# Substitutions in a minibinder against a DUF5615 domain-containing protein

The target is a DUF5615 domain-containing protein from Archaea.

Target sequence: MLDLKFLLDENIPKSVKNFLEHRGFSAEYVPKGIKDREVVSLAKEKRAILLTRDSDFANSVLYPPHEFFGIVVFCIHPPKPDKIVKALSLLLEEVKDIGGKLFVVEEEGFVVFESTDKK

Starting binder sequence: MKKLRVIIHDGRVRVFGPFNLPIARILVKMLIKLPVDLEFDVEVDDDDTPEEIEEKLRKAIEEALKKQQ

Co-folded model of the target and the binder:
Amino acid sequence: MLDLKFLLDENIPKSVKNFLEHRGFSAEYVPKGIKDREVVSLAKEKRAILLTRDSDFANSVLYPPHEFFGIVVFCIHPPKPDKIVKALSLLLEEVKDIGGKLFVVEEEGFVVFESTDKK
Amino acid sequence: MKKLRVIIHDGRVRVFGPFNLPIARILVKMLIKLPVDLEFDVEVDDDDTPEEIEEKLRKAIEEALKKQQ
Repeated sequence: MLDLKFLLDENIPKSVKNFLEHRGFSAEYVPKGIKDREVVSLAKEKRAILLTRDSDFANSVLYPPHEFFGIVVFCIHPPKPDKIVKALSLLLEEVKDIGGKLFVVEEEGFVVFESTDKK
Repeated sequence: MKKLRVIIHDGRVRVFGPFNLPIARILVKMLIKLPVDLEFDVEVDDDDTPEEIEEKLRKAIEEALKKQQ
């Protein structure tokens, strides 16, 4: 019984939230106007996967992936909702273990960043 | 100095080690469409420009491809 929780940054399209809820996942937006430090604290507190379009999260010193339950950064330009939903759907289909990793997601695929090499 | 390990296998690109925004952008740009299985290390200095990071990554990929045969 895996019960994934998603925390959506404010610039993530509503259709992403709808897609996740249709799949049975919990999906909540961050409160409006909070800063990145507050966003990450909330993601940790809620044990949630963070969905964002802010590439500033791609920094292992500020946001070590292993301290989080997953961070997904969408780099899709223009940020059309249907393309973001499609990219997220493909990510969830291909990846079974999201926790502790940062995903940088484009239309044609994604790269996984991990804090340290295991072994 | 940042030491990164990159593993490309079955269309998945996994990157291990410390990174910042310039490094992440260049890795995504150069690796996301790379149609080969490949494993290599690359070292990036803390004060490298984006252009220097790209050159170091390009050289690491070329060397890894030569070793792969």

All structures and binding outcomes described here are computed predictions, not measurements.

## 1. F19W/N20V/L21Y

The first mutant is F19W/N20V/L21Y, and its predicted binding is far weaker than that of the starting design, our initial template. In the binder's loop, W19 keeps its backbone hydrogen bonds to target S60 but trades target A58 and N59 for L102 and E114. V20 stays peripheral, while Y21, on the first helix, reaches target C75. Binder G17 also loses its backbone bond to target E114. The larger rings may displace the loop, though no single substitution can be blamed.

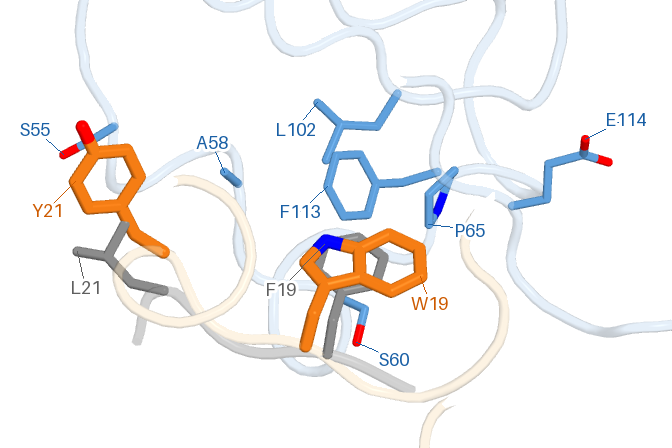
F19W and L21Y near target S55, A58, S60 and F113, with old side chains in gray, new ones in orange and target residues in blue. Throughout, dashed lines are the polar contacts of just the one model drawn; a bond that most other predictions lack is treated as absent in the text.

## 2. G17L/A24K/L27W

Relative to the template, G17L/A24K/L27W is predicted to strongly disfavor complex formation. In the template, binder G17 bonds to the backbone of target E114, and binder A24 and L27 rest against target F113. The mutant cannot be placed reliably, so there are no new contacts to inspect. Every replacement is larger, which makes crowding around that target ring a reasonable guess.

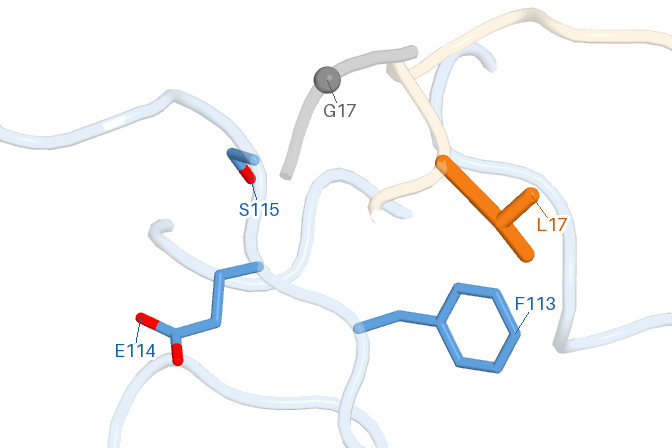
G17L laid onto the template's pose, beside target F113, E114 and S115.

## 3. L21P

Per the model, L21P probably boosts affinity for the target. Binder L21 touches target S55 and makes a backbone hydrogen bond with A58. Proline gives up that bond but lies against target S55, D56, A58 and N59. It has no amide hydrogen to donate, yet it suits the start of a helix, and its compact ring may fit this patch more closely. L21P is carried forward into the template.

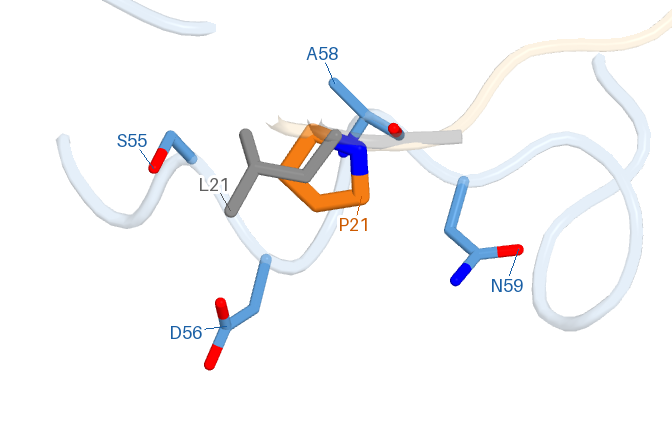
L21P with target S55, D56, A58 and N59.

## 4. F16I/I32L/Q68N

F16I/I32L/Q68N makes predicted binding much the same, and the template is unchanged. On the binder's second strand, I16 meets target E114 as phenylalanine does. On the first helix, L32 covers target E106 and G109 through V111 just as isoleucine does, although binder K33 no longer rests on target E108. Position 68, on the binder's second helix, has no lasting contact either way. The changes appear conservative where they meet the target.

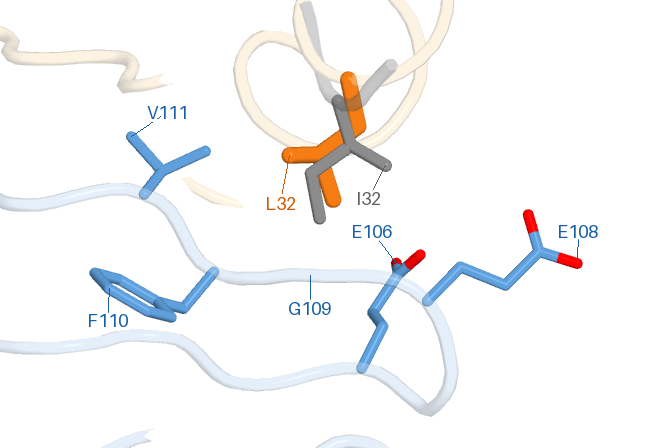
I32L with target E106 and E108 through V111.

## 5. V13I/F16I/V28S

For V13I/F16I/V28S, modelled binding is stronger than the template's. Binder I13 keeps the strand's contact with target V111 and its backbone bond to V112, while I16 only grazes the target. On the binder's helix, S28 retains target V104 and V111 but lets go of E106 and F113.

Elsewhere, binder R25 gains a hydrogen bond to target S55 and binder I32 reaches target E108, while binder L27 and K33 ease away from target F113 and E108, respectively. A smaller residue at 28 may let the helix settle differently, but its effect is not isolated. All three substitutions join L21P in the template.

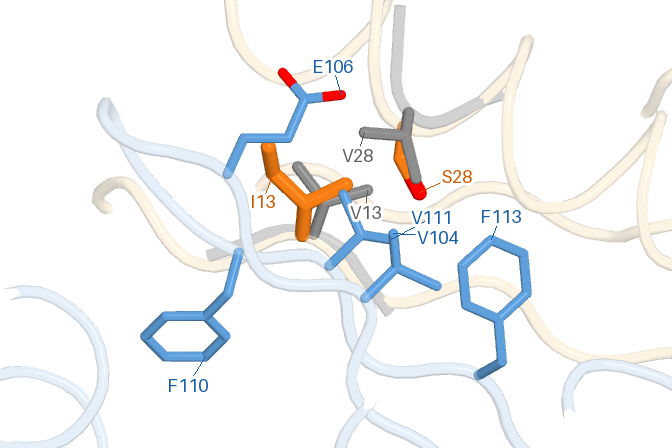
V28S and V13I with target V104, E106, V111 and F113.

## 6. A24L

Against this new template, A24L seems to strongly disfavor the modelled complex. Binder A24 sits on target F113, and leucine extends to target A58 and V104 as well. In exchange, binder F19 loses target N59, and binder P21 loses target D56 and N59. The added bulk probably wedges the start of the helix away from the surface, so a residue can gain contacts while the interface suffers.

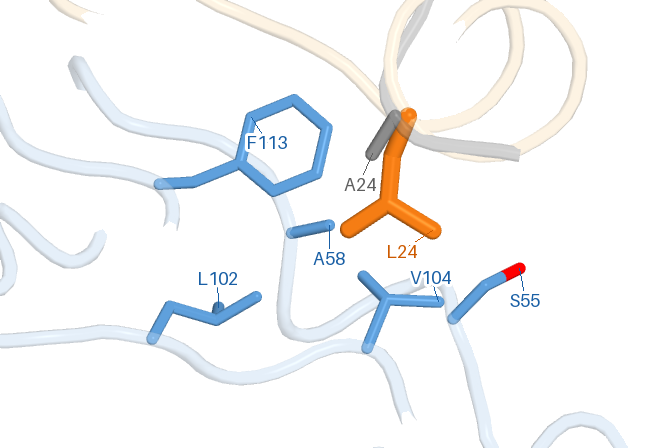
A24L among target A58, L102, V104 and F113.

## 7. P18D/K29R/I32L

According to the model, P18D/K29R/I32L probably does not alter affinity, and it is not kept. Binder position 18 only brushes target S60, and position 29 only brushes target E106, before and after the change. Binder L32 holds the same patch as isoleucine except for target E108, suggesting that this contact matters little.

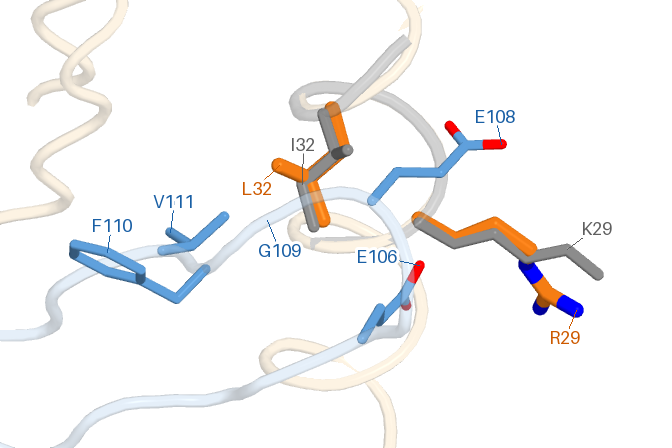
I32L and K29R with target E106 and E108 through V111.

## 8. N20Q/P21M/R25N

N20Q/P21M/R25N makes predicted binding much weaker. Binder Q20 remains at the margin. M21 recovers the backbone bond to target A58 but loses target D56 and N59, and the shorter N25 cannot keep arginine's hydrogen bond to target S55. Farther along, binder S28 loses target V104 and V111, and binder I32 loses target E106. Disturbing one end of the helix appears to loosen it along its length.

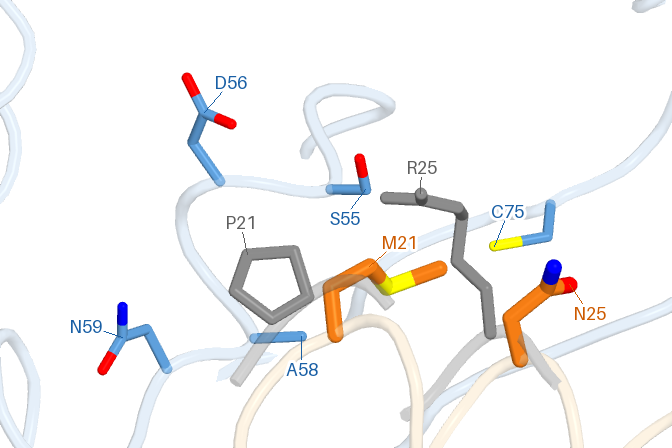
P21M and R25N with target S55, D56, A58 and N59.

## 9. R14W/V15Y/I16Y

With R14W/V15Y/I16Y, computed binding falls far below the template's. These substitutions lie on the binder strand that pairs with the target's sheet. In the template, R14 forms a salt bridge with target E114, while V15 bonds to the backbone of target V112 and E114 and leans on F113. No dependable arrangement emerges for the mutant. The positive charge is gone, and consecutive aromatics may obstruct the pairing.

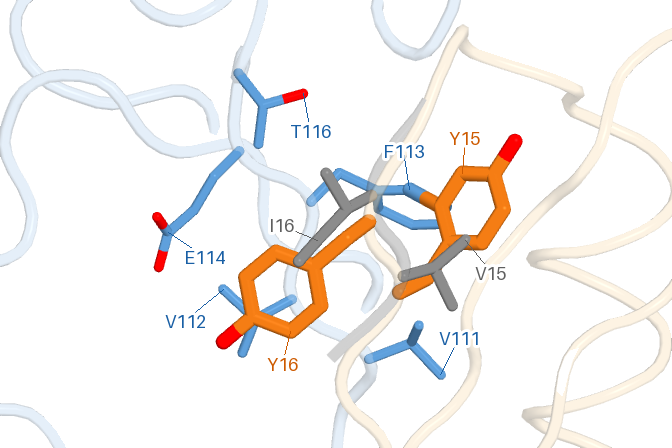
V15Y and I16Y with target V111 through E114 and T116.

## 10. K29R

Compared with the template, K29R seems to leave predicted complex formation unaffected, so lysine stays. Either residue at this position on the binder's helix merely skims target E106. The charge is conserved, and arginine forms no salt bridge despite the nearby acid.

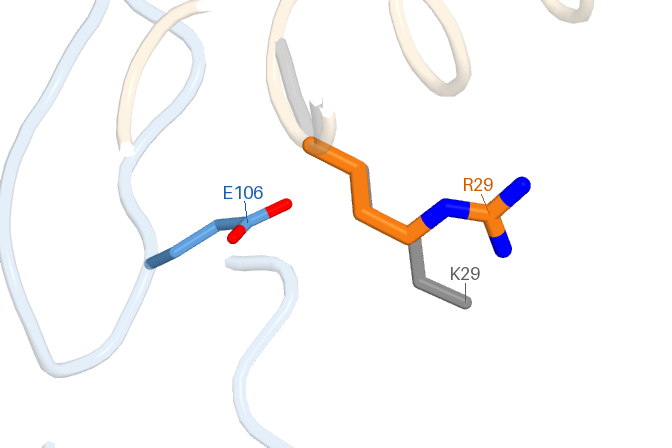
K29R beside target E106.

## 11. I13L/P21L/R25K

The model indicates that I13L/P21L/R25K probably lowers affinity sharply. Binder L13 preserves the strand contacts. L21 regains the backbone bond to target A58 at the expense of target D56 and N59, and K25 loses the hydrogen bond to target S55 despite keeping the charge. Binder I32 also slips off target F110. Added contacts from binder R14, I16 and L27 do not compensate. As in mutant 8, positions 21 and 25 are the likely culprits, but their shares cannot be separated.

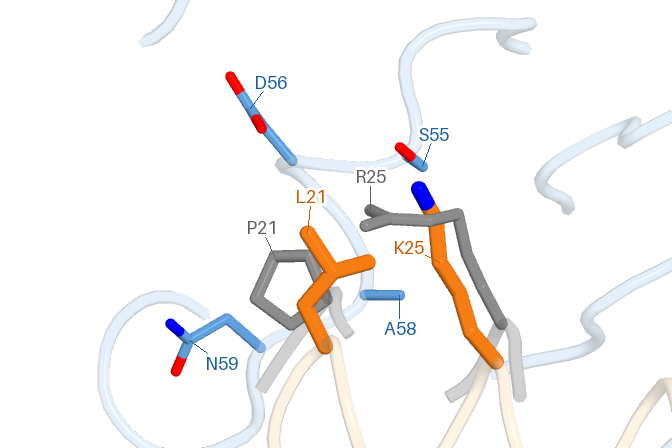
P21L and R25K with target S55, D56, A58 and N59.

## 12. R14Q/I16V/F19M

R14Q/I16V/F19M makes modelled binding far weaker. Binder Q14 reduces the salt bridge with target E114 to a hydrogen bond, and V16 meets target T116. In the template, binder F19 spans target A58, N59, S60, P65, L102 and F113. Methionine keeps the backbone bonds to S60, but its packing shrinks to F113 alone. Binder P21 loses target A58, which now bonds to the backbone of binder N20. Losing the ring and losing the charge pair could both contribute.

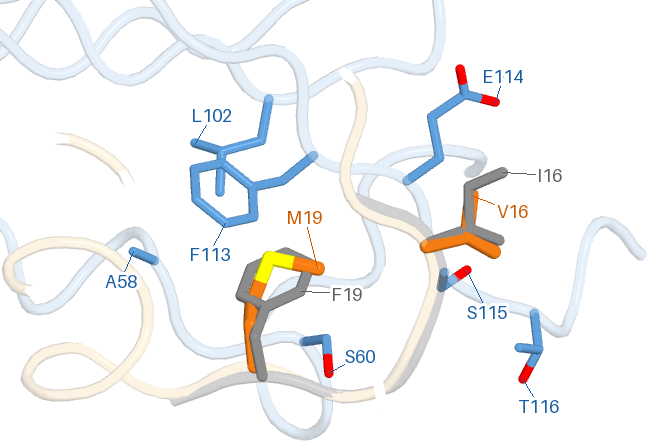
F19M and I16V with target S60, L102, F113, E114 and T116.

## 13. K59R

The predicted binding of K59R is on par with that of the template, which is retained. This position lies on the binder's second helix, where neither lysine nor arginine engages the target consistently. A swap that preserves charge away from the interface has little to act on.

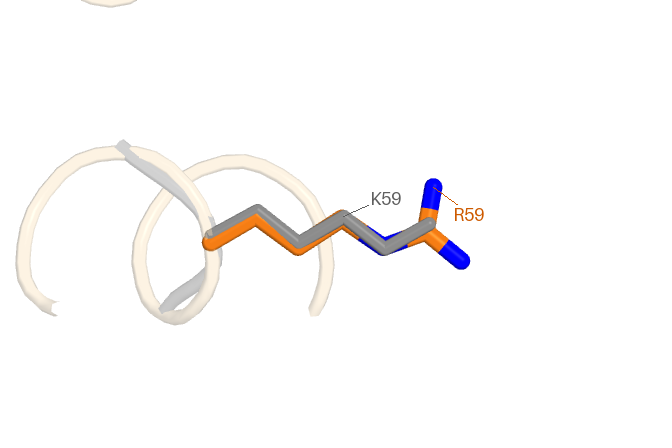
K59R on the binder, with no target residue near enough to draw.

## 14. G17A/P18M/F19I

Relative to the template, G17A/P18M/F19I appears to heavily disfavor the computed complex. Binder A17 keeps the backbone bond to target E114, and M18 gains contact with target S60 and V61. I19 still bonds to target S60 through its backbone, but packs against only L102 and F113. Meanwhile, binder R25 loses target S55 and binder S28 loses target V111. As with methionine, a smaller aliphatic residue at 19 may underfill the site, though its neighbors change too.

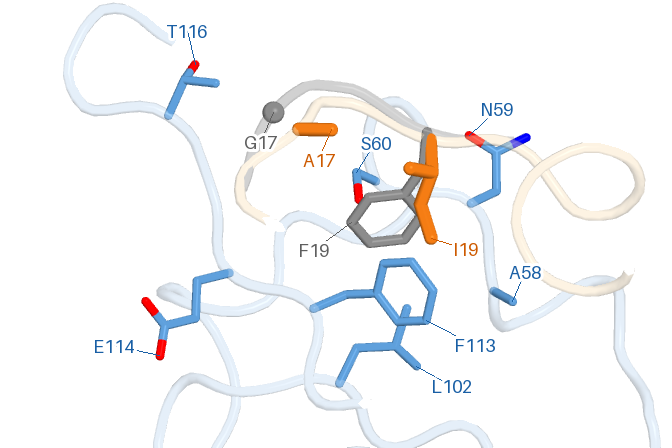
F19I and G17A with target A58, S60, L102, F113 and E114.

## 15. N20W

Per the model, N20W probably lowers affinity, though less severely than the previous mutant. Like asparagine, tryptophan in this binder loop makes only glancing contact with target A58 and N59. The one other change is that binder L27 settles onto target F113. These contacts do not explain the loss.

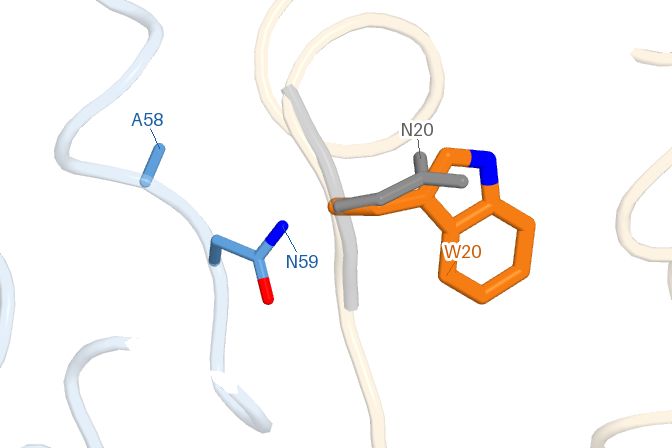
N20W beside target A58 and N59.

## 16. V15D/L27P/S28D

V15D/L27P/S28D makes expected binding much weaker. The model finds no trustworthy placement, so we can only reason from the template, where binder V15 faces target F113 and binder S28 faces target V104 and V111. Aspartates would press charges against those nonpolar side chains. Proline at 27 also falls within the binder's helix, where it is more likely to disrupt the backbone than at 21.

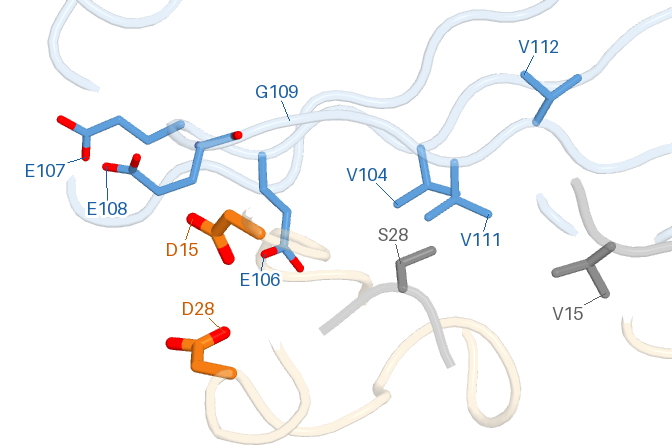
V15D and S28D laid onto the template's pose, near target V104, E106, V111 and V112.

## 17. L27M

For L27M, predicted binding is far weaker than the template's. Binder L27 is only lightly in touch with target F113, yet the methionine mutant yields no reliable complex. The contacts offer no explanation. Leucine may help hold the helix in place within the binder, which would fit the similar results for the mutants containing W27 and P27, but that is conjecture.

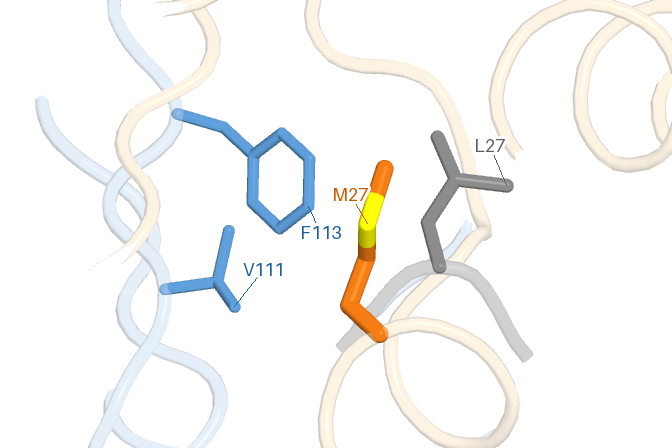
L27M with target V111 and F113.

## 18. R25H/K29H/I32H

Set against the template, R25H/K29H/I32H is predicted to disfavor complex formation. Binder H25 loses the hydrogen bond and contact with target S55, while H29 remains marginal. Binder H32 keeps most of isoleucine's patch, dropping target E108 and adding a hydrogen bond to the backbone of target G109. That bond apparently cannot offset the other changes, of which the lost arginine is a plausible cost.

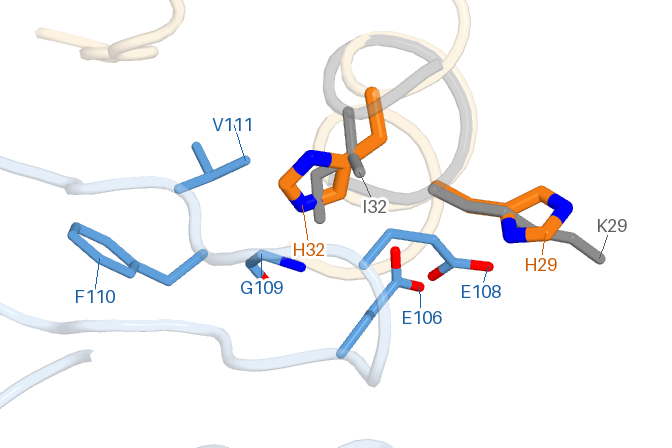
I32H and K29H with target E106 and E108 through V111.

## The best design and what the target asks of a binder

The best design overall is mutant 5, which carries V13I/F16I/L21P/V28S relative to the start and is predicted to bind more strongly.

Final binder sequence: MKKLRVIIHDGRIRVIGPFNPPIARILSKMLIKLPVDLEFDVEVDDDDTPEEIEEKLRKAIEEALKKQQ

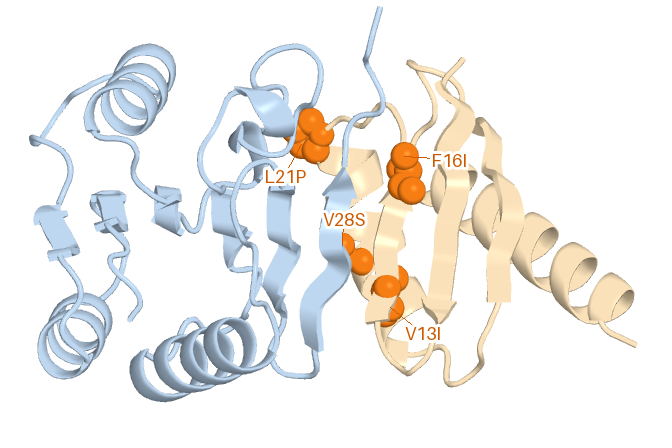
The whole final complex, with the target in pale blue, the binder in pale orange and the V13I/F16I/L21P/V28S side chains as orange spheres.

The predictions favor a binder that extends the target's sheet, with the backbone of binder I13, V15 and G17 bonded to target V112 and E114. Modest aliphatic side chains suit binder positions 13 and 15, facing target V111 and F113, and arginine at 14 complements target E114. In the following loop, phenylalanine at 19 best covers the site between target A58 and F113, although its alternatives appear only alongside other substitutions.

On the binder's first helix, the predictions favor proline at 21, the only gain traced to a single substitution, and a small residue at 24. The best design also has R25 reaching target S55, leucine at 27, a small uncharged residue at 28, and a branched aliphatic residue at 32, where isoleucine and leucine look similar. Conservative changes at binder positions 29, 59 and 68 seem to matter little.

The predictions argue against extra bulk at binder position 24, tryptophan at 20 and replacing L27. Combined mutants also warn against a run of aromatics on the pairing strand and against acids facing the nonpolar patch of target V104, V111 and F113. A new contact seems worthwhile only if the binder's strand, loop and helix all stay seated.